# Antibody Fv variants against a UspA domain-containing protein

Target, a UspA domain-containing protein: MHKILVAVDGSEHSERAVRYLIGLIQDGGLLGGSVEVHLVNVQPLLPTRIAQDMAGDELDRYYDEKSAEDLQKAIALLQQEGIAFTIHMLQGDAASKIIAASQSLGCDSIILGSHGNGFLAGIFLGSVAAKVVQLSNIPITLVK

Starting Fv, with heavy (HC) and light (LC) chains each numbered sequentially: VH: QVQLQESGPGLVKPSQTLSLTCSFSGFSATSNLFEVGWIRQPSGKGLEWLAYIRGDDSTSYNPSLKSRLTISKDTSKNQVSLKITSVTAADTAVYFCARIRNGTFSYWGQGTLVTVSS VL: DIQMTQSTSSLSASVGDRVTITCRASQRLYGMLAWYQQKPGKAVKLLIYYADLLKSGVPSRFSGSGSGTDYTLTISSLQQEDFATYFCQQYDSLPYTFGQGTKLEIK

The two are predicted to dock like this:
């Protein structure tokens, strides 16, 4: 069983990360086994002042909507290809949550885009990807 | 506001088919995150997951009830249905529907009691 | 199937007490564990997911901990409204399974 975490933020780079995974699964039906796919989306926390003024179900709805926007394409791609997956909708610092999820899920590797939604031209590596590379003790695949 | 409500027959005779309906609001049956499931609780006992259905109509069933279960949805009515065939007294329970996120049941209905008795 | 065991079926406690409810899995869960609160005549509430993350709107006196096979729910200062039955649930693998429940009663 190969447990693979794919971090998704709705960016073109994260979409290409999902397509790369699909290619690995389909071509690497020769990887010698079943693959367990974990899609992880991390939303930044709303400022404490704003979150404190929201009802619990209002806050849940806010995060659900943001995660659905980010995950929409990834889910469609995996479903279209008949690939099973589990969704993890988390809130907080993206790099920290990705690392924590990989550890608690017992993942064998992490796949993510080299950049995210806030991509600035001329930056070699997005801040989330850079931190994940620094913090991870399991293999990482960065997809450009 | 997320809400779910179960409706069912109250009383069913052994060997008949039990039909349950979950009506929901505050989230869409067409969402790519849509996932609703059924859980039951026999009197004084624990909870047992029965089935779920996702937005693309993919389903999963508790193998302990095997082919007796059928889950379906009607997106135009915002409803999910569960059928249990060939019921016995062991199927007497409170039945809940719930919205699923991350494998957890994030919002539940109030539950509906179904009694199987001759 | 993963069996979930709550070895204590009921606990008696007073308002203000610290209460701990335990849950054991028949195999490692990798943190894929939730806690629920059930009161008669009311909808079941999700309290904790991923073993230690508090659902939005749940009071901070509730906390979860644990790893591997052993997990706990803690109520740091029991309130009148906390008298209920508490269930753990694993979602590491299908079928999803629940503990038998622990009823928390007023002393």
């Amino acid at each position: 069983m190969h447990k693979i975490l794919v971090a998704v933020d709705g960016s073109e780079h994260s979409e290409r990360a999902v397509r790369y995974l699909i290619g690995l699964i389909q071509d690497g039906g020769l990887l010698g086994g079943s693959v367990e796919v974990h899609l992880v989306n991390v939303q930044p926390l709303l400022p404490t002042r704003i979150a404190q003024d929201m009802a619990g179900d209002e806050l849940d709805r806010y995060y659900d909507e943001k995660s659905a926007e980010d995950l929409q394409k990834a889910i469609a791609l995996l479903q279209q290809e008949g690939i099973a997956f589990t969704i993890h909708m988390l809130q907080g610092d993206a790099a920290s949550k990705i690392i924590a999820a990989s550890q608690s899920l017992g993942c064998d590797s992490i796949i993510l885009g080299s950049h995210g939604n806030g991509f600035l031209a001329g930056i070699f590596l997005g801040s989330v990807a850079a931190k994940v590379v620094q913090l991870s003790n399991i293999p990482i695949t960065l997809v450009k | 506001q997320v809400q779910l409500q179960e409706s069912g027959p109250g009383l069913v005779k052994p060997s008949q088919t039990l039909s349950l309906t979950c009506s929901f609001s505050g989230f869409s049956a067409t969402s790519n995150l849509f996932e609703v499931g059924w859980i039951r609780q026999p009197s004084g006992k624990g909870l047992e997951w029965l089935a779920y259905i996702r937005g693309d109509d993919s389903t999963s069933y508790n193998p302990s009830l095997k082919s007796r279960l059928t889950i379906s949805k009607d997106t135009s009515k915002n409803q999910v249905s569960l059928k249990i065939t060939s019921v016995t007294a062991a199927d007497t329970a409170v039945y809940f529907c719930a919205r699923i996120r991350n494998g957890t049941f994030s919002y539940w209905g109030q539950g509906t009691l179904v009694t199987v008795s001759s | 199937d993963i069996q979930m065991t709550q070895s204590t079926s009921s606990l008696s406690a007073s308002v203000g007490d610290r209460v701990t409810i335990t849950c054991r899995a028949s195999q490692r869960l990798y943190g894929m564990l939730a806690w629920y609160q059930q009161k008669p005549g009311k909808a079941v509430k999700l309290l904790i997911y991923y073993a230690d993350l508090l659902k939005s709107g749940v009071p901070s006196r509730f906390s979860g901990s644990g790893s591997g096979t052993d997990y706990t729910l803690t109520i740091s200062s029991l309130q009148q409204e906390d008298f209920a039955t508490y269930f753990c649930q694993q979602y590491d693998s299908l079928p999803y399974t629940f503990g038998q429940g622990t009823k928390l009663e007023i002393k």

All structures and changes in binding described here are computational predictions, not experimental observations.

## LC Tyr50Asn

LC Tyr50Asn, in CDR-L2, ranks worse than the starting design, which remains the current lead. The tyrosine hydrogen-bonds to target His88 and rests against Leu90. Asparagine cannot be placed reliably and is probably too short to do both.

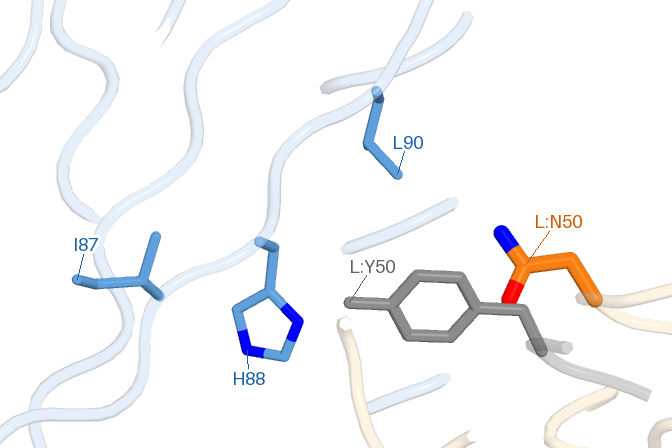
LC Tyr50Asn, with the old side chain in gray, the new one in orange, and target Ile87, His88 and Leu90 in blue. These views use one predicted model apiece and draw its polar contacts as dashes; some don't hold up in repeat predictions, and the text doesn't count them.

## HC Asn32Pro

HC Asn32Pro ranks far better and becomes the current lead. Packing by this CDR-H1 residue shifts along a target helix from Ile75 to Gln72. Elsewhere, target Asp60 trades its bonds to LC Lys55 and Ser56 for a salt bridge with HC Arg99. A compact residue may fit this helix better.

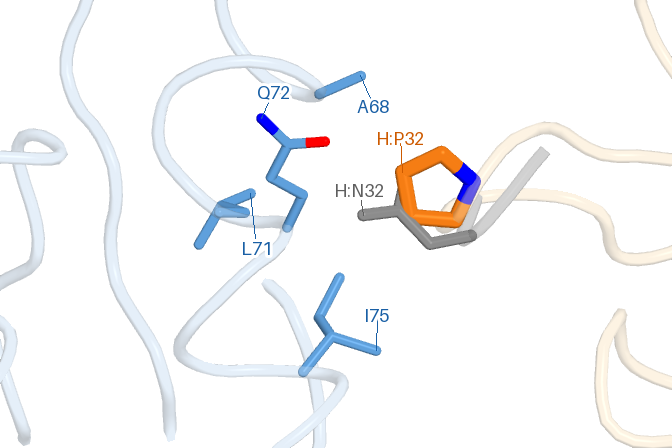
HC Asn32Pro beside target Ala68, Leu71, Gln72 and Ile75.

## LC Tyr49Lys

The framework edit LC Tyr49Lys ranks far below the current lead. Tyrosine only grazes target Gln91, and the lysine's position is uncertain. So marginal a contact does not explain the size of the drop.

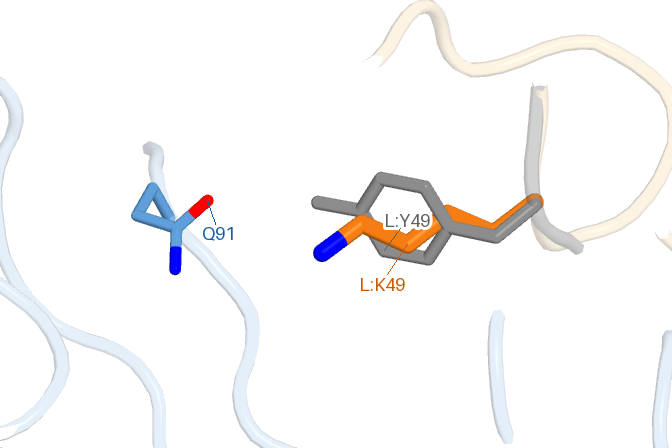
LC Tyr49Lys near target Gln91.

## LC Leu53Asp

With LC Leu53Asp, in CDR-L2, the design is far inferior by the score. Leucine brushes target Leu90 and Lys97, whereas aspartate brushes only Lys97 and forms no salt bridge. An unpaired charge near a hydrophobic residue may be costly, though these light contacts offer little evidence.

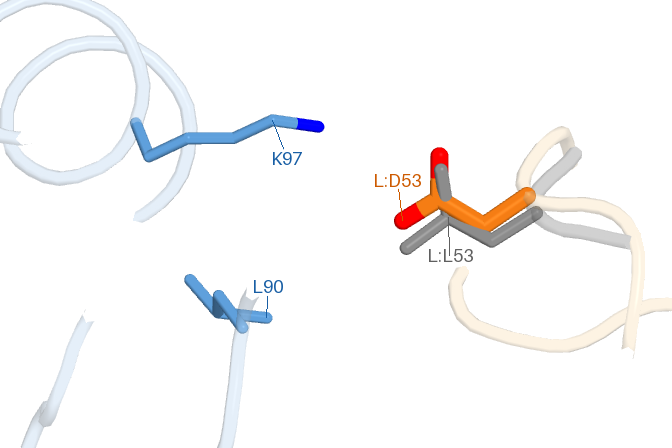
LC Leu53Asp with target Leu90 and Lys97.

## HC Tyr107Asn

HC Tyr107Asn, in CDR-H3, ranks much worse. Tyrosine hydrogen-bonds to target Asp57 and lies against Asp60, while asparagine makes no lasting contact, probably for lack of reach. Target Asp60 also switches its salt bridge from HC Arg99 back to LC Lys55.

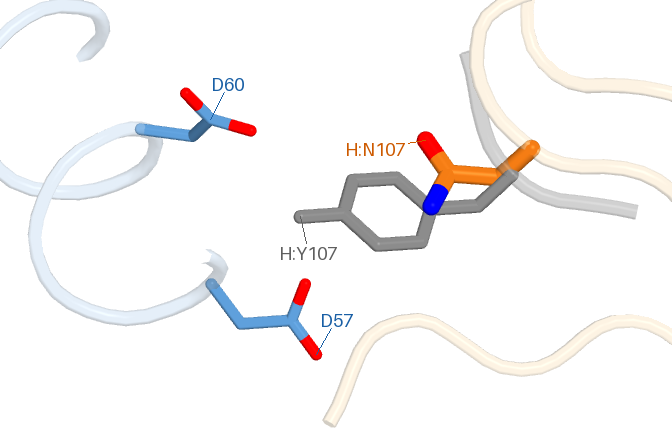
HC Tyr107Asn with target Asp57 and Asp60.

## LC Tyr50Leu

The LC Tyr50Leu design ranks far lower. In the current lead, the tyrosine hydrogen-bonds to target His88 and packs against both His88 and Leu90; leucine has no well-defined placement. Together with the asparagine result, this suggests that the site favors a flat ring bearing a polar group.

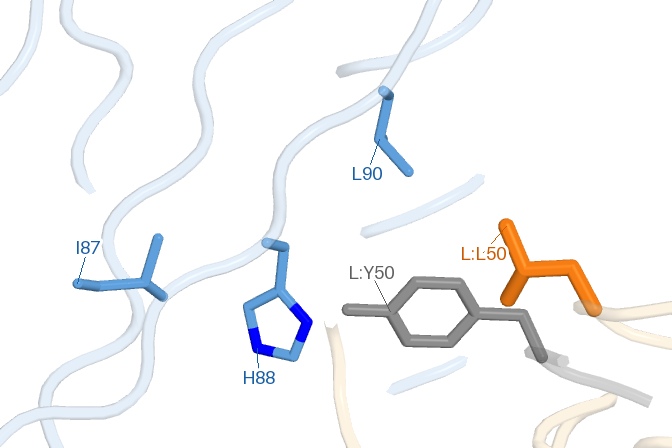
LC Tyr50Leu beside target Ile87, His88 and Leu90.

## HC Tyr107Arg

HC Tyr107Arg ranks worse than the current lead. A salt bridge to target Asp57 replaces tyrosine's hydrogen bond there and its packing against Asp60, and HC Arg99 loses its bridge to target Asp60. Complementary charge apparently does not make up for the ring.

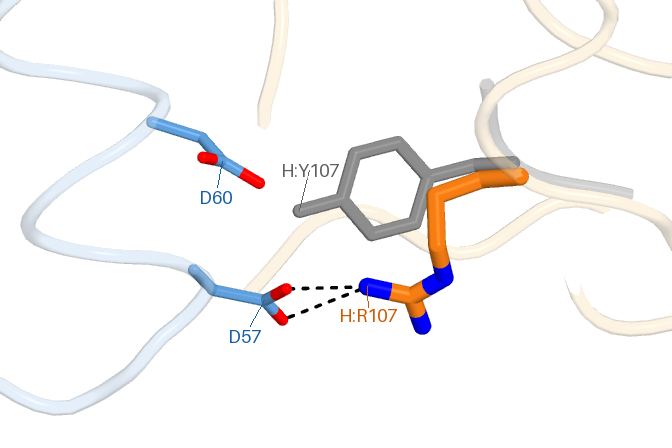
HC Tyr107Arg near target Asp57 and Asp60.

## HC Arg101Asn

By the score, HC Arg101Asn is greatly inferior. This CDR-H3 arginine spans a target helix and strand, forming a salt bridge with Asp64 while lying against Met89. Asparagine, which is not placed with confidence, lacks the charge and length that this probably requires.

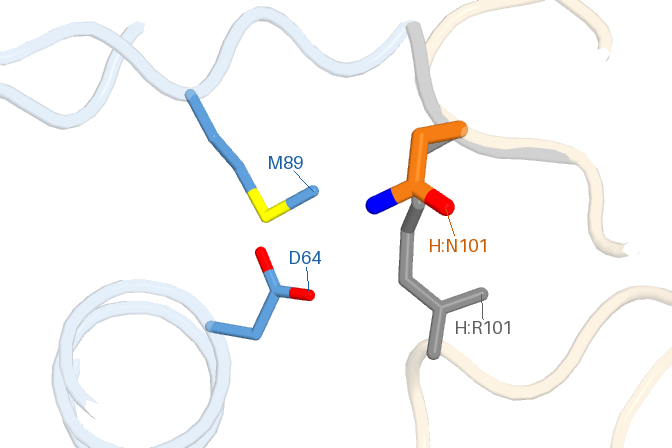
HC Arg101Asn with target Asp64 and Met89.

## HC Gly103Gln

HC Gly103Gln, in CDR-H3, ranks higher and joins HC Asn32Pro in the current lead. Glycine has no persistent contact, whereas glutamine packs against Thr86 on a target strand. Among other shifts, HC Leu33 reaches target Ile87 and HC Asp56 hydrogen-bonds to target Gln79, while HC Arg99 and Tyr107 give up contacts with target Asp60. Wider coverage of the strand plausibly outweighs those losses.

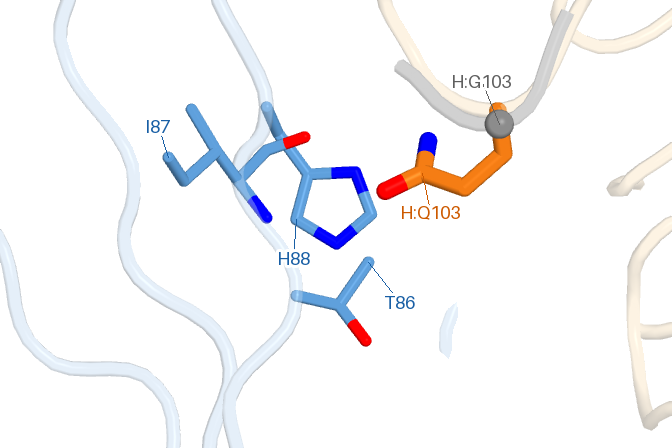
HC Gly103Gln beside target Thr86, Ile87 and His88.

## HC Asn102Pro

The neighboring edit HC Asn102Pro ranks far worse. Asparagine packs against target Met89 and hydrogen-bonds to its backbone. Proline, whose placement is uncertain, cannot donate a hydrogen bond and may also distort CDR-H3.

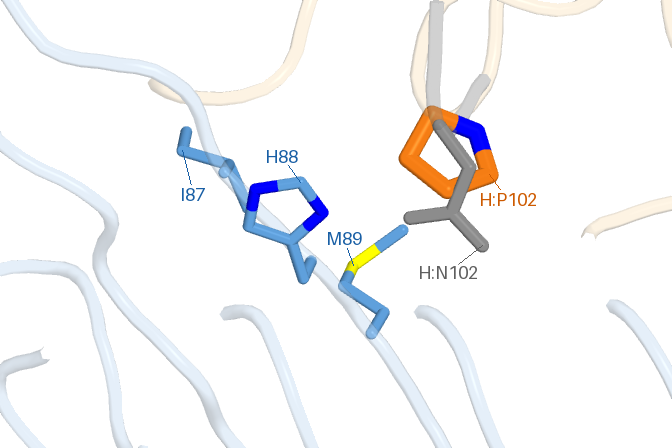
HC Asn102Pro with target Ile87, His88 and Met89.

## LC Tyr30Arg

LC Tyr30Arg, in CDR-L1, is superior by the score and is carried into the current lead. Tyrosine simply rests on target Leu105 and Gly106. Arginine keeps the Leu105 packing, forms a salt bridge with target Glu36 and hydrogen-bonds to the Leu105 backbone, while its own backbone bonds to target Ser104. These polar contacts likely outweigh the packing that HC Pro32 and Leu33 lose on target Ile75 and Ile87.

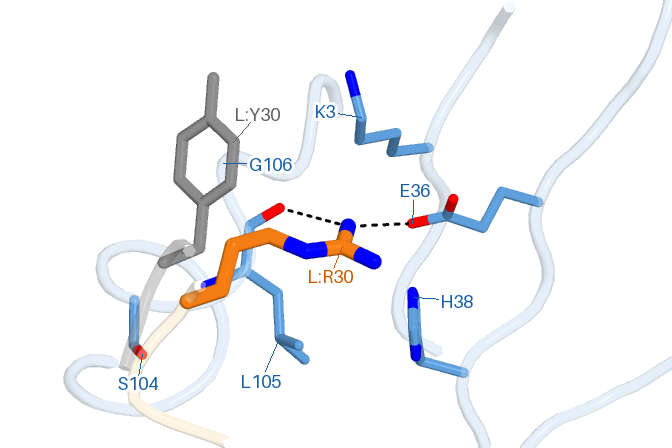
LC Tyr30Arg among target residues including Glu36, Ser104, Leu105 and Gly106.

## HC Pro32Ser

HC Pro32Ser ranks about level with the current lead, so proline stays. Proline contacts target Ala68 and Gln72, and serine contacts Gln72 and Ile75. Target Asp60 gains a bridge to HC Arg99 but loses its bond to LC Ser56. The tie suggests that small size and contact with target Gln72 matter more than proline's rigidity.

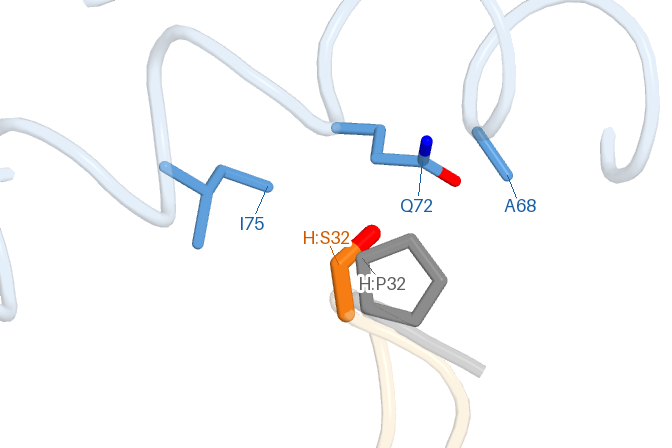
HC Pro32Ser near target Ala68, Gln72 and Ile75.

## HC Gln103Ile

With HC Gln103Ile, the design ranks lower. Both residues pack against target Thr86, but glutamine in the current lead also hydrogen-bonds to the backbone of target Ile87. Isoleucine's nonpolar side chain cannot, which probably explains the decline despite added packing elsewhere.

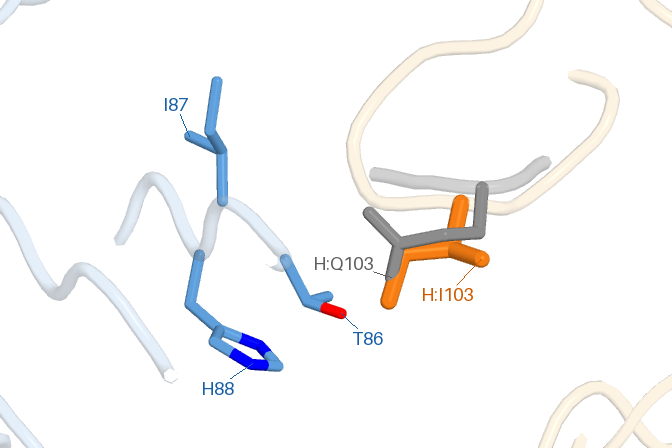
HC Gln103Ile with target Thr86, Ile87 and His88.

## HC Leu33Phe

HC Leu33Phe, in CDR-H1, ranks much lower. Leucine sits against target Ala68 and Met89; phenylalanine touches these as well as Ser67, Leu71, Ile75 and Ile87. The wider contact may reflect crowding between helix and strand. LC Arg30 also comes close to the like-charged target Lys3, which could add repulsion.

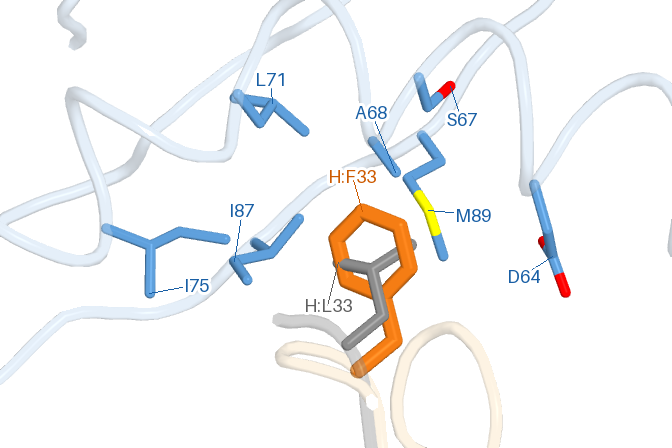
HC Leu33Phe among target residues including Ala68, Leu71, Ile75, Ile87 and Met89.

## LC Ser56Asp

LC Ser56Asp, in CDR-L2, leaves the ranking essentially unchanged and is not retained. Serine contacts target Gly56 and Leu59 and hydrogen-bonds to Asp60, whereas aspartate keeps only the Leu59 contact. HC Arg99 replaces LC Lys55 as the salt-bridge partner of target Asp60, a rearrangement that may cushion the loss.

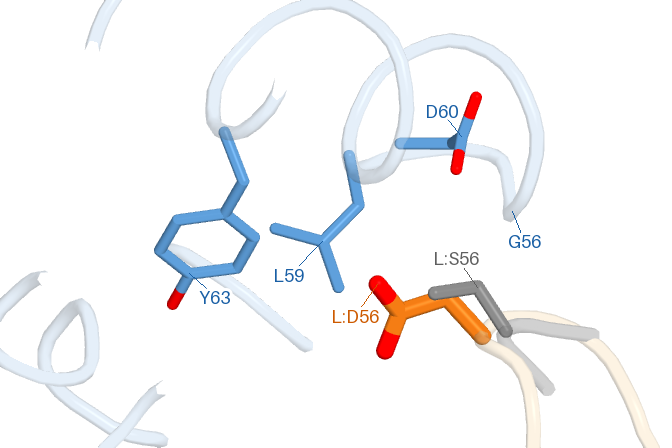
LC Ser56Asp beside target Gly56, Leu59, Asp60 and Tyr63.

## LC Arg30Trp

LC Arg30Trp is inferior to the current lead by the score. Tryptophan covers target Ser104, Leu105 and Gly106 but lacks arginine's hydrogen bonds and its salt bridge to Glu36. Aromatic surface seems a poor substitute for these polar contacts.

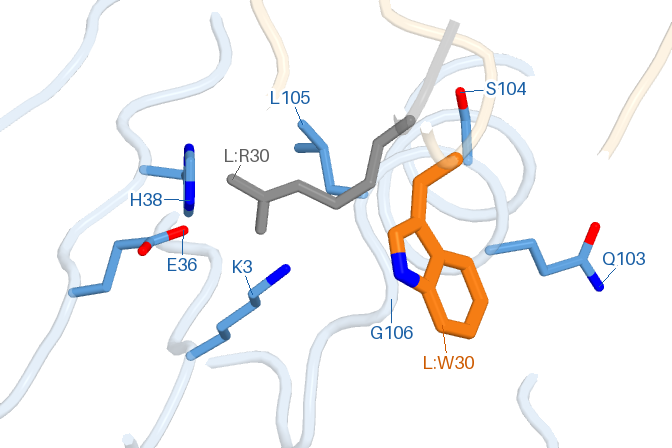
LC Arg30Trp with target residues including Glu36, Ser104, Leu105 and Gly106.

## LC Arg30Val

The LC Arg30Val design ranks worse. Of arginine's contacts, valine retains only the packing against target Leu105. Extra packing by HC Pro32 and Leu33 apparently does not offset the missing salt bridge and hydrogen bonds.

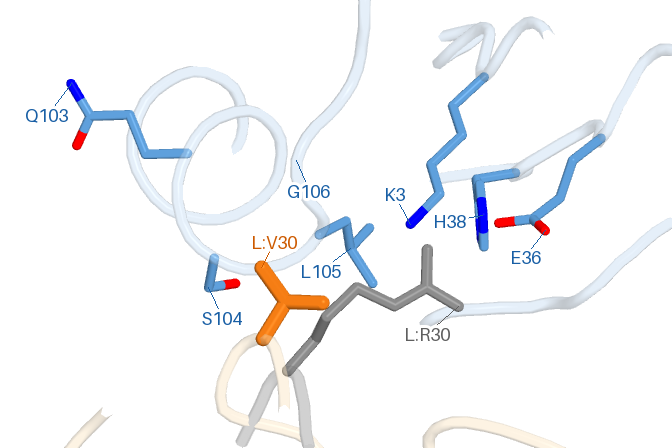
LC Arg30Val near target residues including Glu36, Ser104 and Leu105.

## HC Asn32Pro/HC Gly103Gln/LC Tyr30Arg

The best design overall combines HC Asn32Pro/HC Gly103Gln/LC Tyr30Arg. It ranks far better than the start, and its interface is predicted with confidence.

Final sequence: VH: QVQLQESGPGLVKPSQTLSLTCSFSGFSATSPLFEVGWIRQPSGKGLEWLAYIRGDDSTSYNPSLKSRLTISKDTSKNQVSLKITSVTAADTAVYFCARIRNQTFSYWGQGTLVTVSS VL: DIQMTQSTSSLSASVGDRVTITCRASQRLRGMLAWYQQKPGKAVKLLIYYADLLKSGVPSRFSGSGSGTDYTLTISSLQQEDFATYFCQQYDSLPYTFGQGTKLEIK

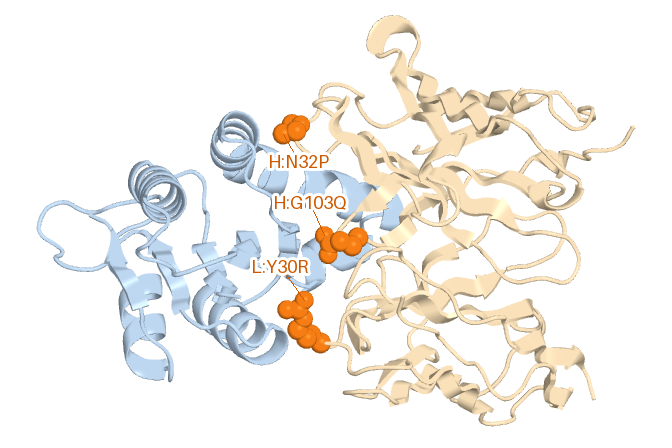
The whole complex, with the target in pale blue, the Fv in pale orange, and the HC Pro32, HC Gln103 and LC Arg30 side chains as orange spheres.

The predictions favor a binder that combines packing with hydrogen bonds along the target strand from Thr86 to Leu90. HC Asn102 and Gln103 supply amides that can bond to its backbone, and LC Tyr50 supplies a ring and hydroxyl at target His88. Long, positive side chains are favored at HC 101, facing target Asp64 alongside HC Arg99, and at LC 30, facing target Glu36. Against the target helices, the preferred residues are a compact proline or serine at HC 32, leucine at HC 33 and tyrosine at HC 107. LC 56 accepts either serine or aspartate.

The predictions disfavor aromatic bulk at HC 33, proline at HC 102, and trading the polar contacts of HC 103 or LC 30 for packing alone. They also argue against removing the rings at LC 50 and HC 107, or placing lysine at LC 49 or aspartate at LC 53, even though those two positions make little contact with the target.